# Mutating a minibinder against a Halomonas FeS cluster biogenesis protein

The target is an FeS cluster biogenesis domain-containing protein from Halomonas, possibly one domain of it. The binding site spans strands with charged and hydrophobic side chains, a glycine- and cysteine-rich loop, and a tryptophan-bearing loop.

Target sequence: MSENPIEITPAAAAHIKDNGGVVTVRLAPRHGCCGGVASLAIAEPRAPDVPADYANFDLGGIRLFIAHELVGEGLRIDCEGWWKLRRLYVDGAAVQTPRQH

Starting binder, 79 residues in three helices: GPSARRRARWAEILRREARRAGLDVERLESQEAIRAYDRLLSLFELASEIIENPSSERDAILARAYFVYRFREFIRKYA

The predicted pose of the binder on its target:
């Protein structure tokens, strides 16, 4: 299989490498929207609190931890903003499921 | 944890500021708008950390200016 578990744009890869070379992709609860709780895929430039909960990949010098349900879903990590205000985000096919919190 | 509580506080502040500008973020329905709001909140957190503990006054000014730009564009698009 030549497909990656998730696409990483050049801008995102640069940001991840600037921040230690580790990225975590997971579902996180939405804040203050839609009359209920929804989840969004997010990317954080750091290792997860519990690495054993994640699938683990090495992608061109980047250590990826990704929630098992998000592997191969056609998602893409990108980076937006500038200067010290750059932020990773996840784009691509929507993966939003209700979460109970 | 401490990060979750801090994010909740920032989310409440941003929700109130959006409402003052004419947008009730709790009523956003499109996936595009929901994702755009989440990105704006993440920017608010980053900008707020710089503003509260700036390496220089210049850094605080730049962080505020960039966030205000992004906030105004968000309101323009979704309000």

All structures and binding effects here are computed, not measured. Each step mutates the baseline, the best design so far.

## Step 1: Gln31→Lys/Arg35→Lys

Q: Does Gln31→Lys/Arg35→Lys outperform the starting design?

A: No, they are predicted to perform alike, so the baseline stays. On helix 2, binder Arg35 packs against target Leu40 and forms a salt bridge with target Asp91. Lysine only grazes them, and position 31 loses its faint contacts, at no apparent cost.

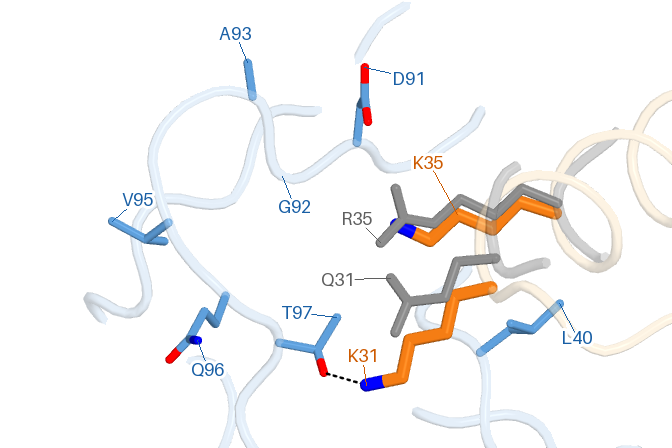
Gln31→Lys/Arg35→Lys near target Leu40, Asp91 and Gln96, with old side chains gray, new ones orange and target residues blue. Only one of the repeated predictions is pictured each time, with dashes for its possible hydrogen bonds; the text counts only contacts that most of the models share.

## Step 2: Glu26→Asp/Leu46→Ala

Q: Is the Glu26→Asp/Leu46→Ala version a better binder?

A: Yes, it is predicted to be better and becomes the baseline. In the binder's loop, Asp26 still hydrogen-bonds to the backbone of target Cys34. On helix 2, Ala46 keeps contact with target Arg87 but loses target Leu85. These contacts do not explain the gain.

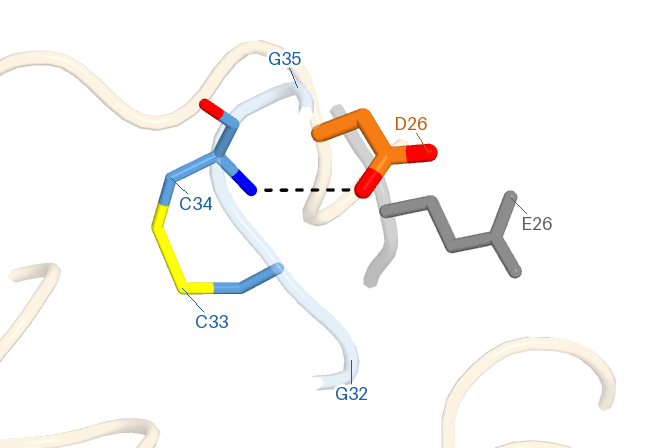
Glu26→Asp beside target Gly32, Cys33, Cys34 and Gly35.

## Step 3: Asp26→Glu/Tyr66→Arg

Q: Would binding suffer with Asp26→Glu/Tyr66→Arg?

A: Yes, predicted binding suffers badly. Binder Tyr66, on helix 3, rests against target Gly81, Trp82 and Leu85. A charge plausibly suits this nonpolar patch poorly, but the variant cannot be placed reliably and neither mutation is tested alone.

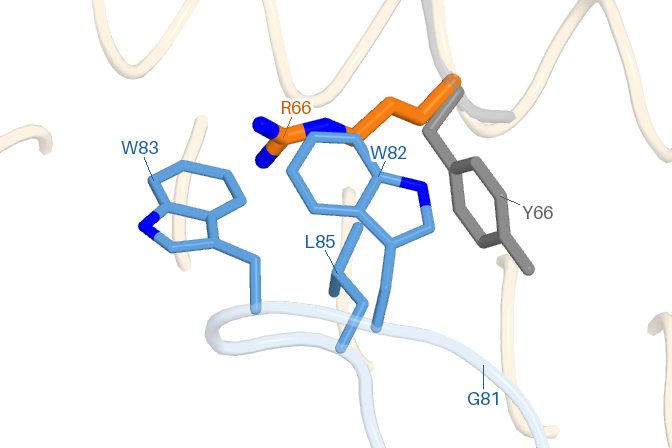
Tyr66→Arg, overlaid on the earlier design's pose, near target Gly81, Trp82 and Leu85.

## Step 4: Ala11→Leu/Asp26→Glu

Q: Could Ala11→Leu/Asp26→Glu boost affinity?

A: No, it likely reduces predicted affinity. Position 11, on helix 1, only brushes the target either way. Binder Glu26 meets target Gly32 and makes backbone hydrogen bonds with target Cys34 and Gly35, so the contacts leave the decline unexplained.

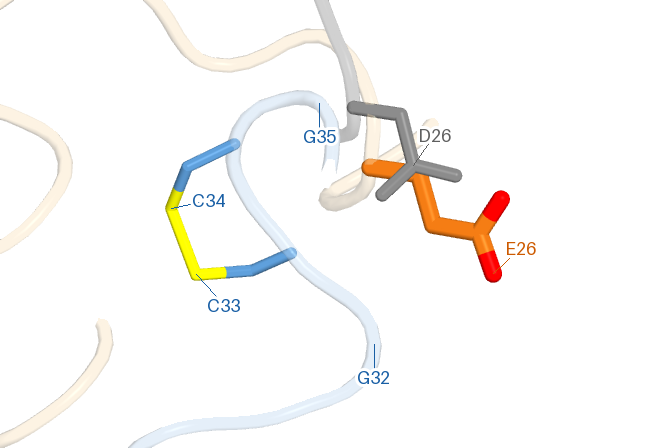
Asp26→Glu beside target Gly32, Cys34 and Gly35.

## Step 5: Ser55→Lys/Arg58→Leu

Q: Does Ser55→Lys/Arg58→Leu outperform the baseline?

A: No, predicted binding is similar, and the pair is dropped. Binder Lys55 brings a like charge near target Lys84, which the loop's serine only skimmed. Position 58, on helix 3, has no lasting contact either way.

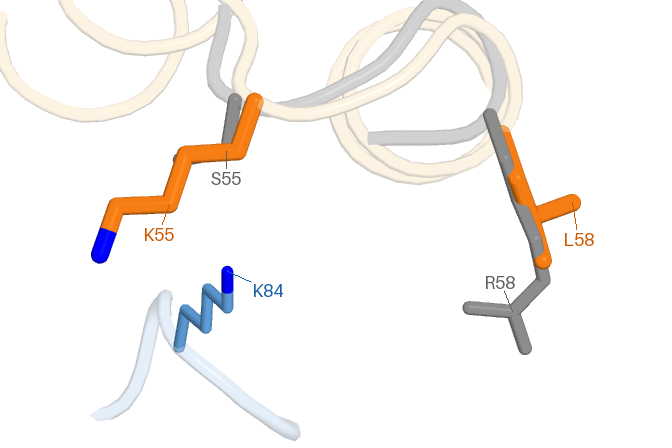
Ser55→Lys/Arg58→Leu with target Lys84.

## Step 6: Asp26→Val/Glu29→Phe/Asp38→Ile

Q: Does Asp26→Val/Glu29→Phe/Asp38→Ile make a better binder?

A: No, it is predicted to be poorer. Binder Val26 loses the bond to target Cys34, and position 29 stays unengaged. On helix 2, Ile38 still touches target Leu40 but cannot replace aspartate's salt bridge to target Arg30. The binder also shifts, perhaps because those polar links help position it.

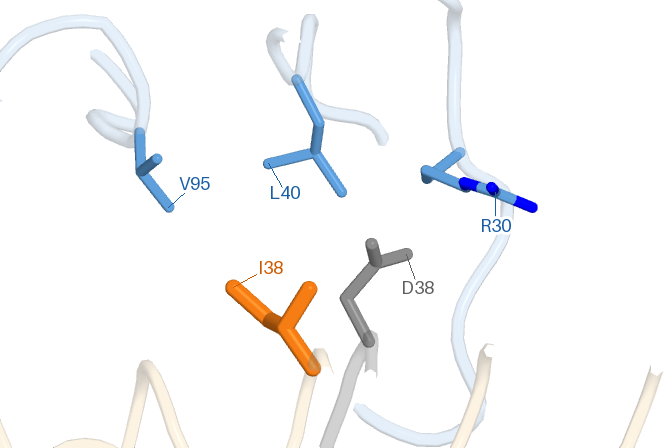
Asp38→Ile near target Arg30, Leu40 and Val95.

## Step 7: Ala63→Gly/Tyr66→Leu/Arg70→Glu

Q: Would Ala63→Gly/Tyr66→Leu/Arg70→Glu hurt binding?

A: Yes, predicted binding falls steeply. No reliable arrangement emerges, and all three helix 3 mutations are suspects. Glycine can loosen a helix, leucine removes the ring lying against target Trp82, and glutamate may repel target Glu80, the salt bridge partner of binder Arg70.

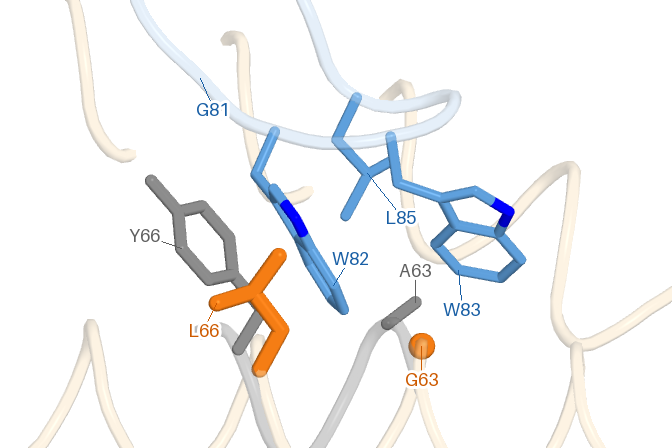
Ala63→Gly/Tyr66→Leu with target Trp82, Trp83 and Leu85.

## Step 8: Arg15→Ser/Arg39→Phe

Q: Could Arg15→Ser/Arg39→Phe strengthen binding?

A: No, computed binding likely stays level, and the baseline stands. Ser15, on helix 1, sheds only faint contacts. On helix 2, Phe39 gives up a salt bridge to target Glu80 but still packs against target Glu80 and Tyr89, adding target Arg87. That packing and new hydrogen bonds elsewhere may compensate.

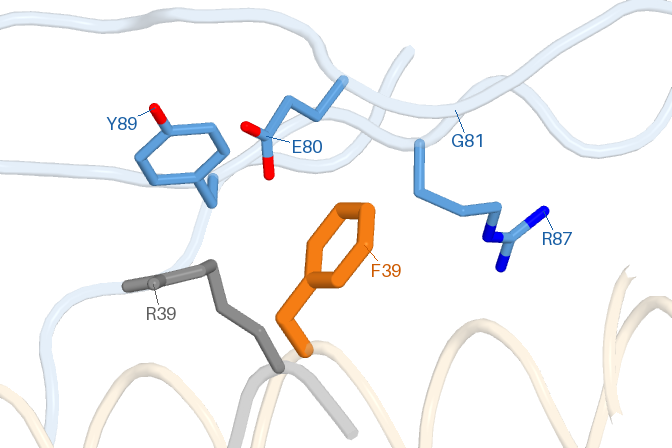
Arg39→Phe among target Glu80, Arg87 and Tyr89.

## Step 9: Leu28→Tyr/Glu29→Trp/Asp59→Tyr

Q: Does Leu28→Tyr/Glu29→Trp/Asp59→Tyr beat the baseline?

A: No, it is predicted to underperform. In the binder's loop, position 28 stays unengaged while Trp29 reaches target Cys33 and Cys34. On helix 3, Tyr59 keeps contact with target Trp83 but loses the salt bridge to target Lys84, which may outweigh the added packing.

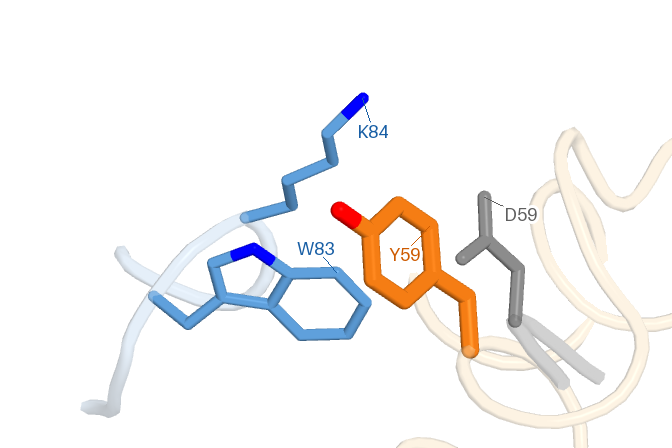
Asp59→Tyr beside target Trp83 and Lys84.

## Step 10: Arg35→Glu/Leu43→Tyr/Arg70→Gln

Q: Is the Arg35→Glu/Leu43→Tyr/Arg70→Gln version a better binder?

A: No, it is predicted to be far poorer. Its placement is uncertain, but the arginines that paired with target Asp91 and Glu80 are gone. Tyrosine may also crowd the spot where Leu43, on helix 2, met target Leu85.

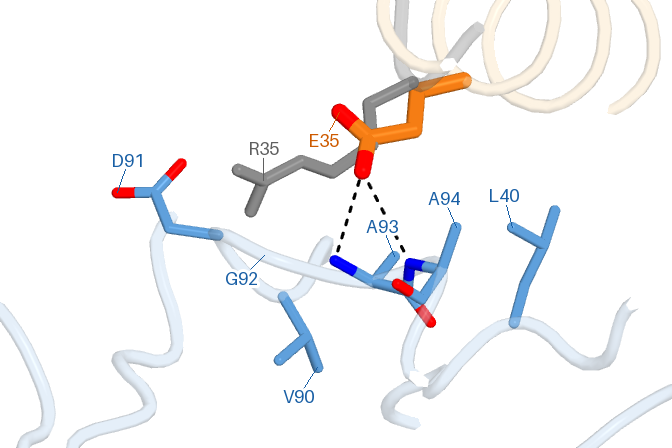
Arg35→Glu with target Leu40, Asp91 and Gly92.

## Step 11: Arg5→Glu/Asp26→Ser/Gln31→Leu

Q: Would binding suffer with Arg5→Glu/Asp26→Ser/Gln31→Leu?

A: No, predicted binding improves, making this the baseline. Binder Ser26 pairs its backbone with target Cys34 and now Gly35. Binder Leu31 settles against target Ala94, whereas glutamine only grazed target Gln96, and position 5 remains unengaged. Either the loop pairing or the hydrophobic contact could help.

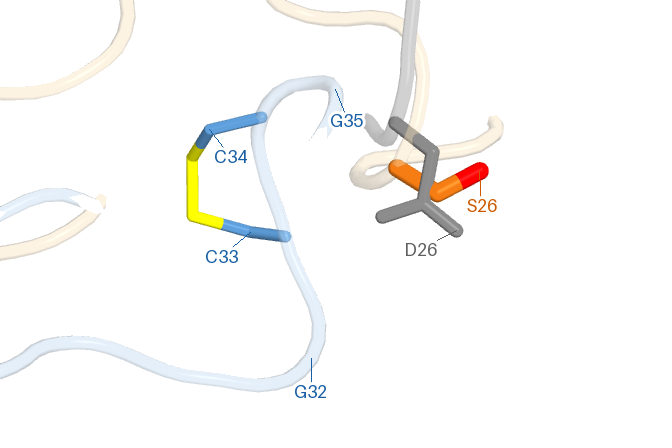
Asp26→Ser beside target Cys34 and Gly35.

## Step 12: Leu31→Val/Tyr66→Trp

Q: Could Leu31→Val/Tyr66→Trp boost affinity?

A: No, it likely cuts predicted affinity sharply. Binder Val31 still meets target Ala94, while binder Trp66 keeps target Trp82 and Leu85 but loses target Gly81. The binder's loop also loses backbone bonds. The larger ring may fit poorly, though valine could contribute.

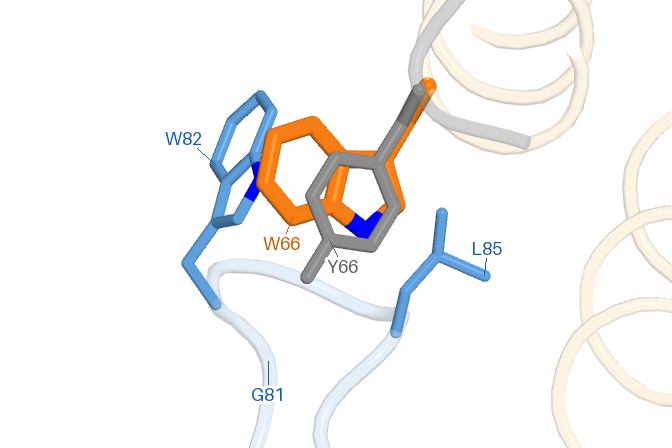
Tyr66→Trp near target Gly81, Trp82 and Leu85.

## Step 13: Ser26→Tyr/Ala47→Trp/Arg70→His

Q: Does Ser26→Tyr/Ala47→Trp/Arg70→His outperform the baseline?

A: No, it is predicted to fall far short. Binder Tyr26 trades its backbone bonds for packing against target His31. On helix 2, Trp47 only brushes target Leu85, where alanine nestled, and binder His70 loses the salt bridge to target Glu80. Both added bulk and lost charge may matter.

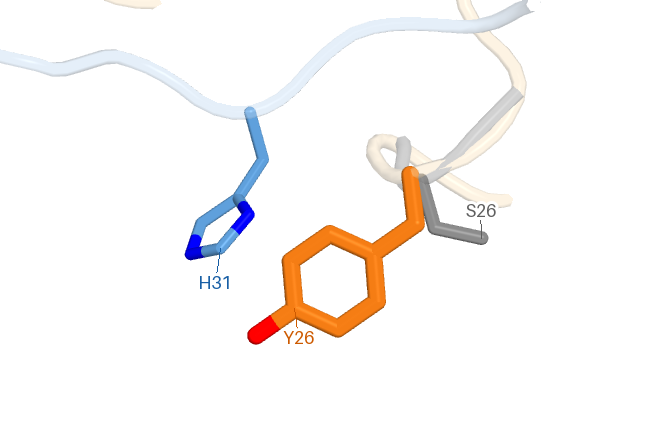
Ser26→Tyr near target His31, with the old binder overlaid on the new pose.

## Step 14: Leu62→Ala/Arg70→Lys

Q: Does Leu62→Ala/Arg70→Lys make a better binder?

A: No, modelled binding is poorer. On helix 3, Ala62 still touches target Trp82 and Trp83, with less surface to offer. Binder Lys70 keeps the charge yet loses target Glu80, suggesting that this bridge needs arginine's reach or shape.

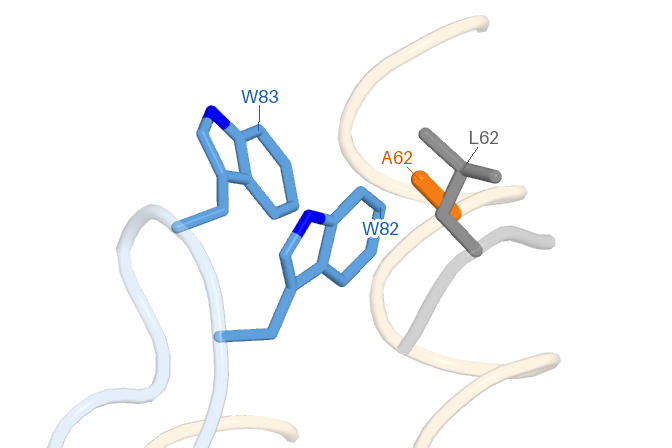
Leu62→Ala beside target Trp82 and Trp83.

## Step 15: Ile34→Val/Arg70→Gln

Q: Would Ile34→Val/Arg70→Gln hurt binding?

A: Yes, binding is expected to suffer. On helix 2, the shorter Val34 keeps target Leu40 but loses target Cys34. The binder's neutral Gln70 lets go of target Glu80, and loop backbone bonds disappear too. Any of these losses could contribute.

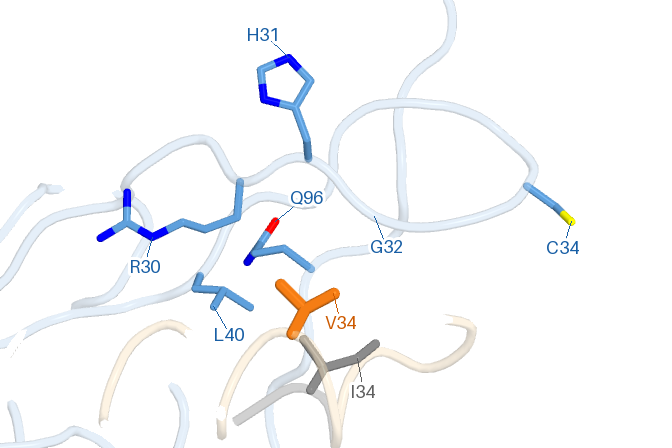
Ile34→Val near target Cys34 and Leu40.

## Step 16: Ser26→Asp/Phe67→Ala

Q: Could Ser26→Asp/Phe67→Ala strengthen binding?

A: Yes, it likely boosts predicted binding and becomes the baseline. Binder Asp26 keeps the backbone bond to target Cys34 but not Gly35, while binder Val25 switches from target Cys34 to target His31. Position 67, on helix 3, has no lasting target contact either way, so any effect is probably indirect.

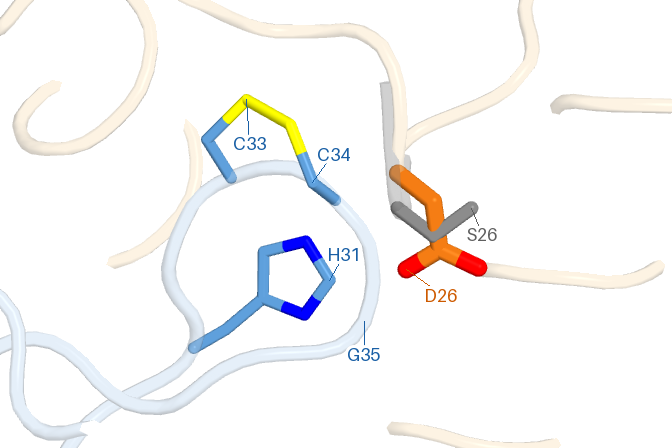
Ser26→Asp near target His31, Cys34 and Gly35.

## Step 17: Asp26→Glu/Leu43→Lys

Q: Does Asp26→Glu/Leu43→Lys beat the baseline?

A: No, it is predicted to underperform by a wide margin. Binder Glu26 retains the bond to target Cys34, but binder Val25 loses target His31. Binder Lys43 leaves target Leu85 for a salt bridge with target Glu80, possibly a poor exchange for hydrophobic packing.

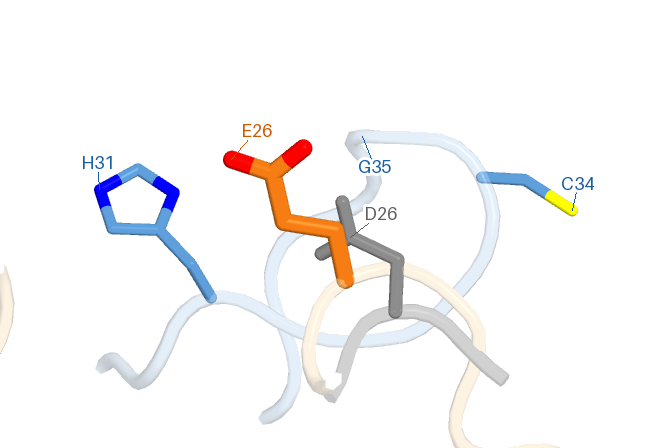
Asp26→Glu near target His31, Cys34 and Gly35.

## Step 18: Ser55→Lys/Arg58→Leu

Q: Does Ser55→Lys/Arg58→Leu make this baseline a better binder?

A: No, the previously neutral pair is now predicted to bind more poorly. Binder Lys55 again approaches target Lys84, and position 58 stays unengaged. This time binder Val25 and Asp26 lose their backbone bonds, so the cost may depend on the surrounding design.

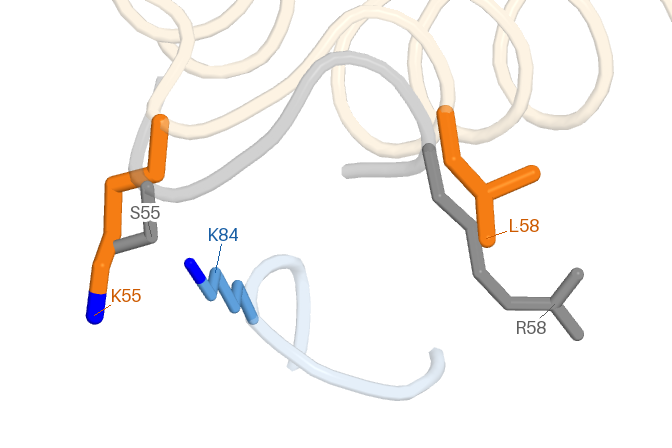
Ser55→Lys/Arg58→Leu with target Lys84.

## The resulting design

The best design comes from step 16. It carries Arg5→Glu/Glu26→Asp/Gln31→Leu/Leu46→Ala/Phe67→Ala and is predicted to bind far better than the start, with a confidently modelled interface.

Final sequence: GPSAERRARWAEILRREARRAGLDVDRLESLEAIRAYDRLLSLFEAASEIIENPSSERDAILARAYAVYRFREFIRKYA

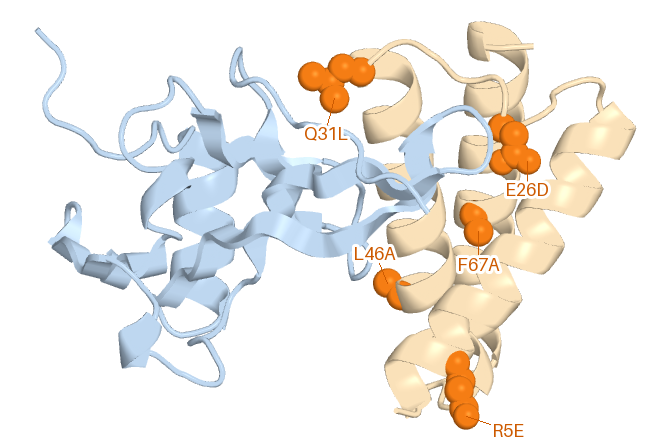
The final complex, with the target pale blue, the binder pale orange and side chains that differ from the start as orange spheres.

## What this target wants

Every step combines mutations, so preferences at single positions are inferences.

The predictions favor hydrophobic cover over the target loop from Gly81 to Leu85, supplied by binder Leu43, Ala47, Ile50, Leu62 and Tyr66. Every variant replacing Leu43 or Tyr66 fares far worse.

They also favor complementary charges: binder Arg70 with target Glu80, binder Asp38 with target Arg30, and binder Asp59 with target Lys84. The salt bridges of binder Arg35 and Arg39 look more negotiable, with lysine and phenylalanine tolerated respectively.

Along the target stretch from His31 to Gly35, they favor backbone hydrogen bonds from binder positions 25 and 26, a short polar aspartate or serine at 26, and packing from binder Ile34.

On these predictions, avoid glutamate or hydrophobic side chains at binder position 26, extra bulk facing target Leu85, added positive charge near target Lys84, and replacing binder Arg70, even with lysine.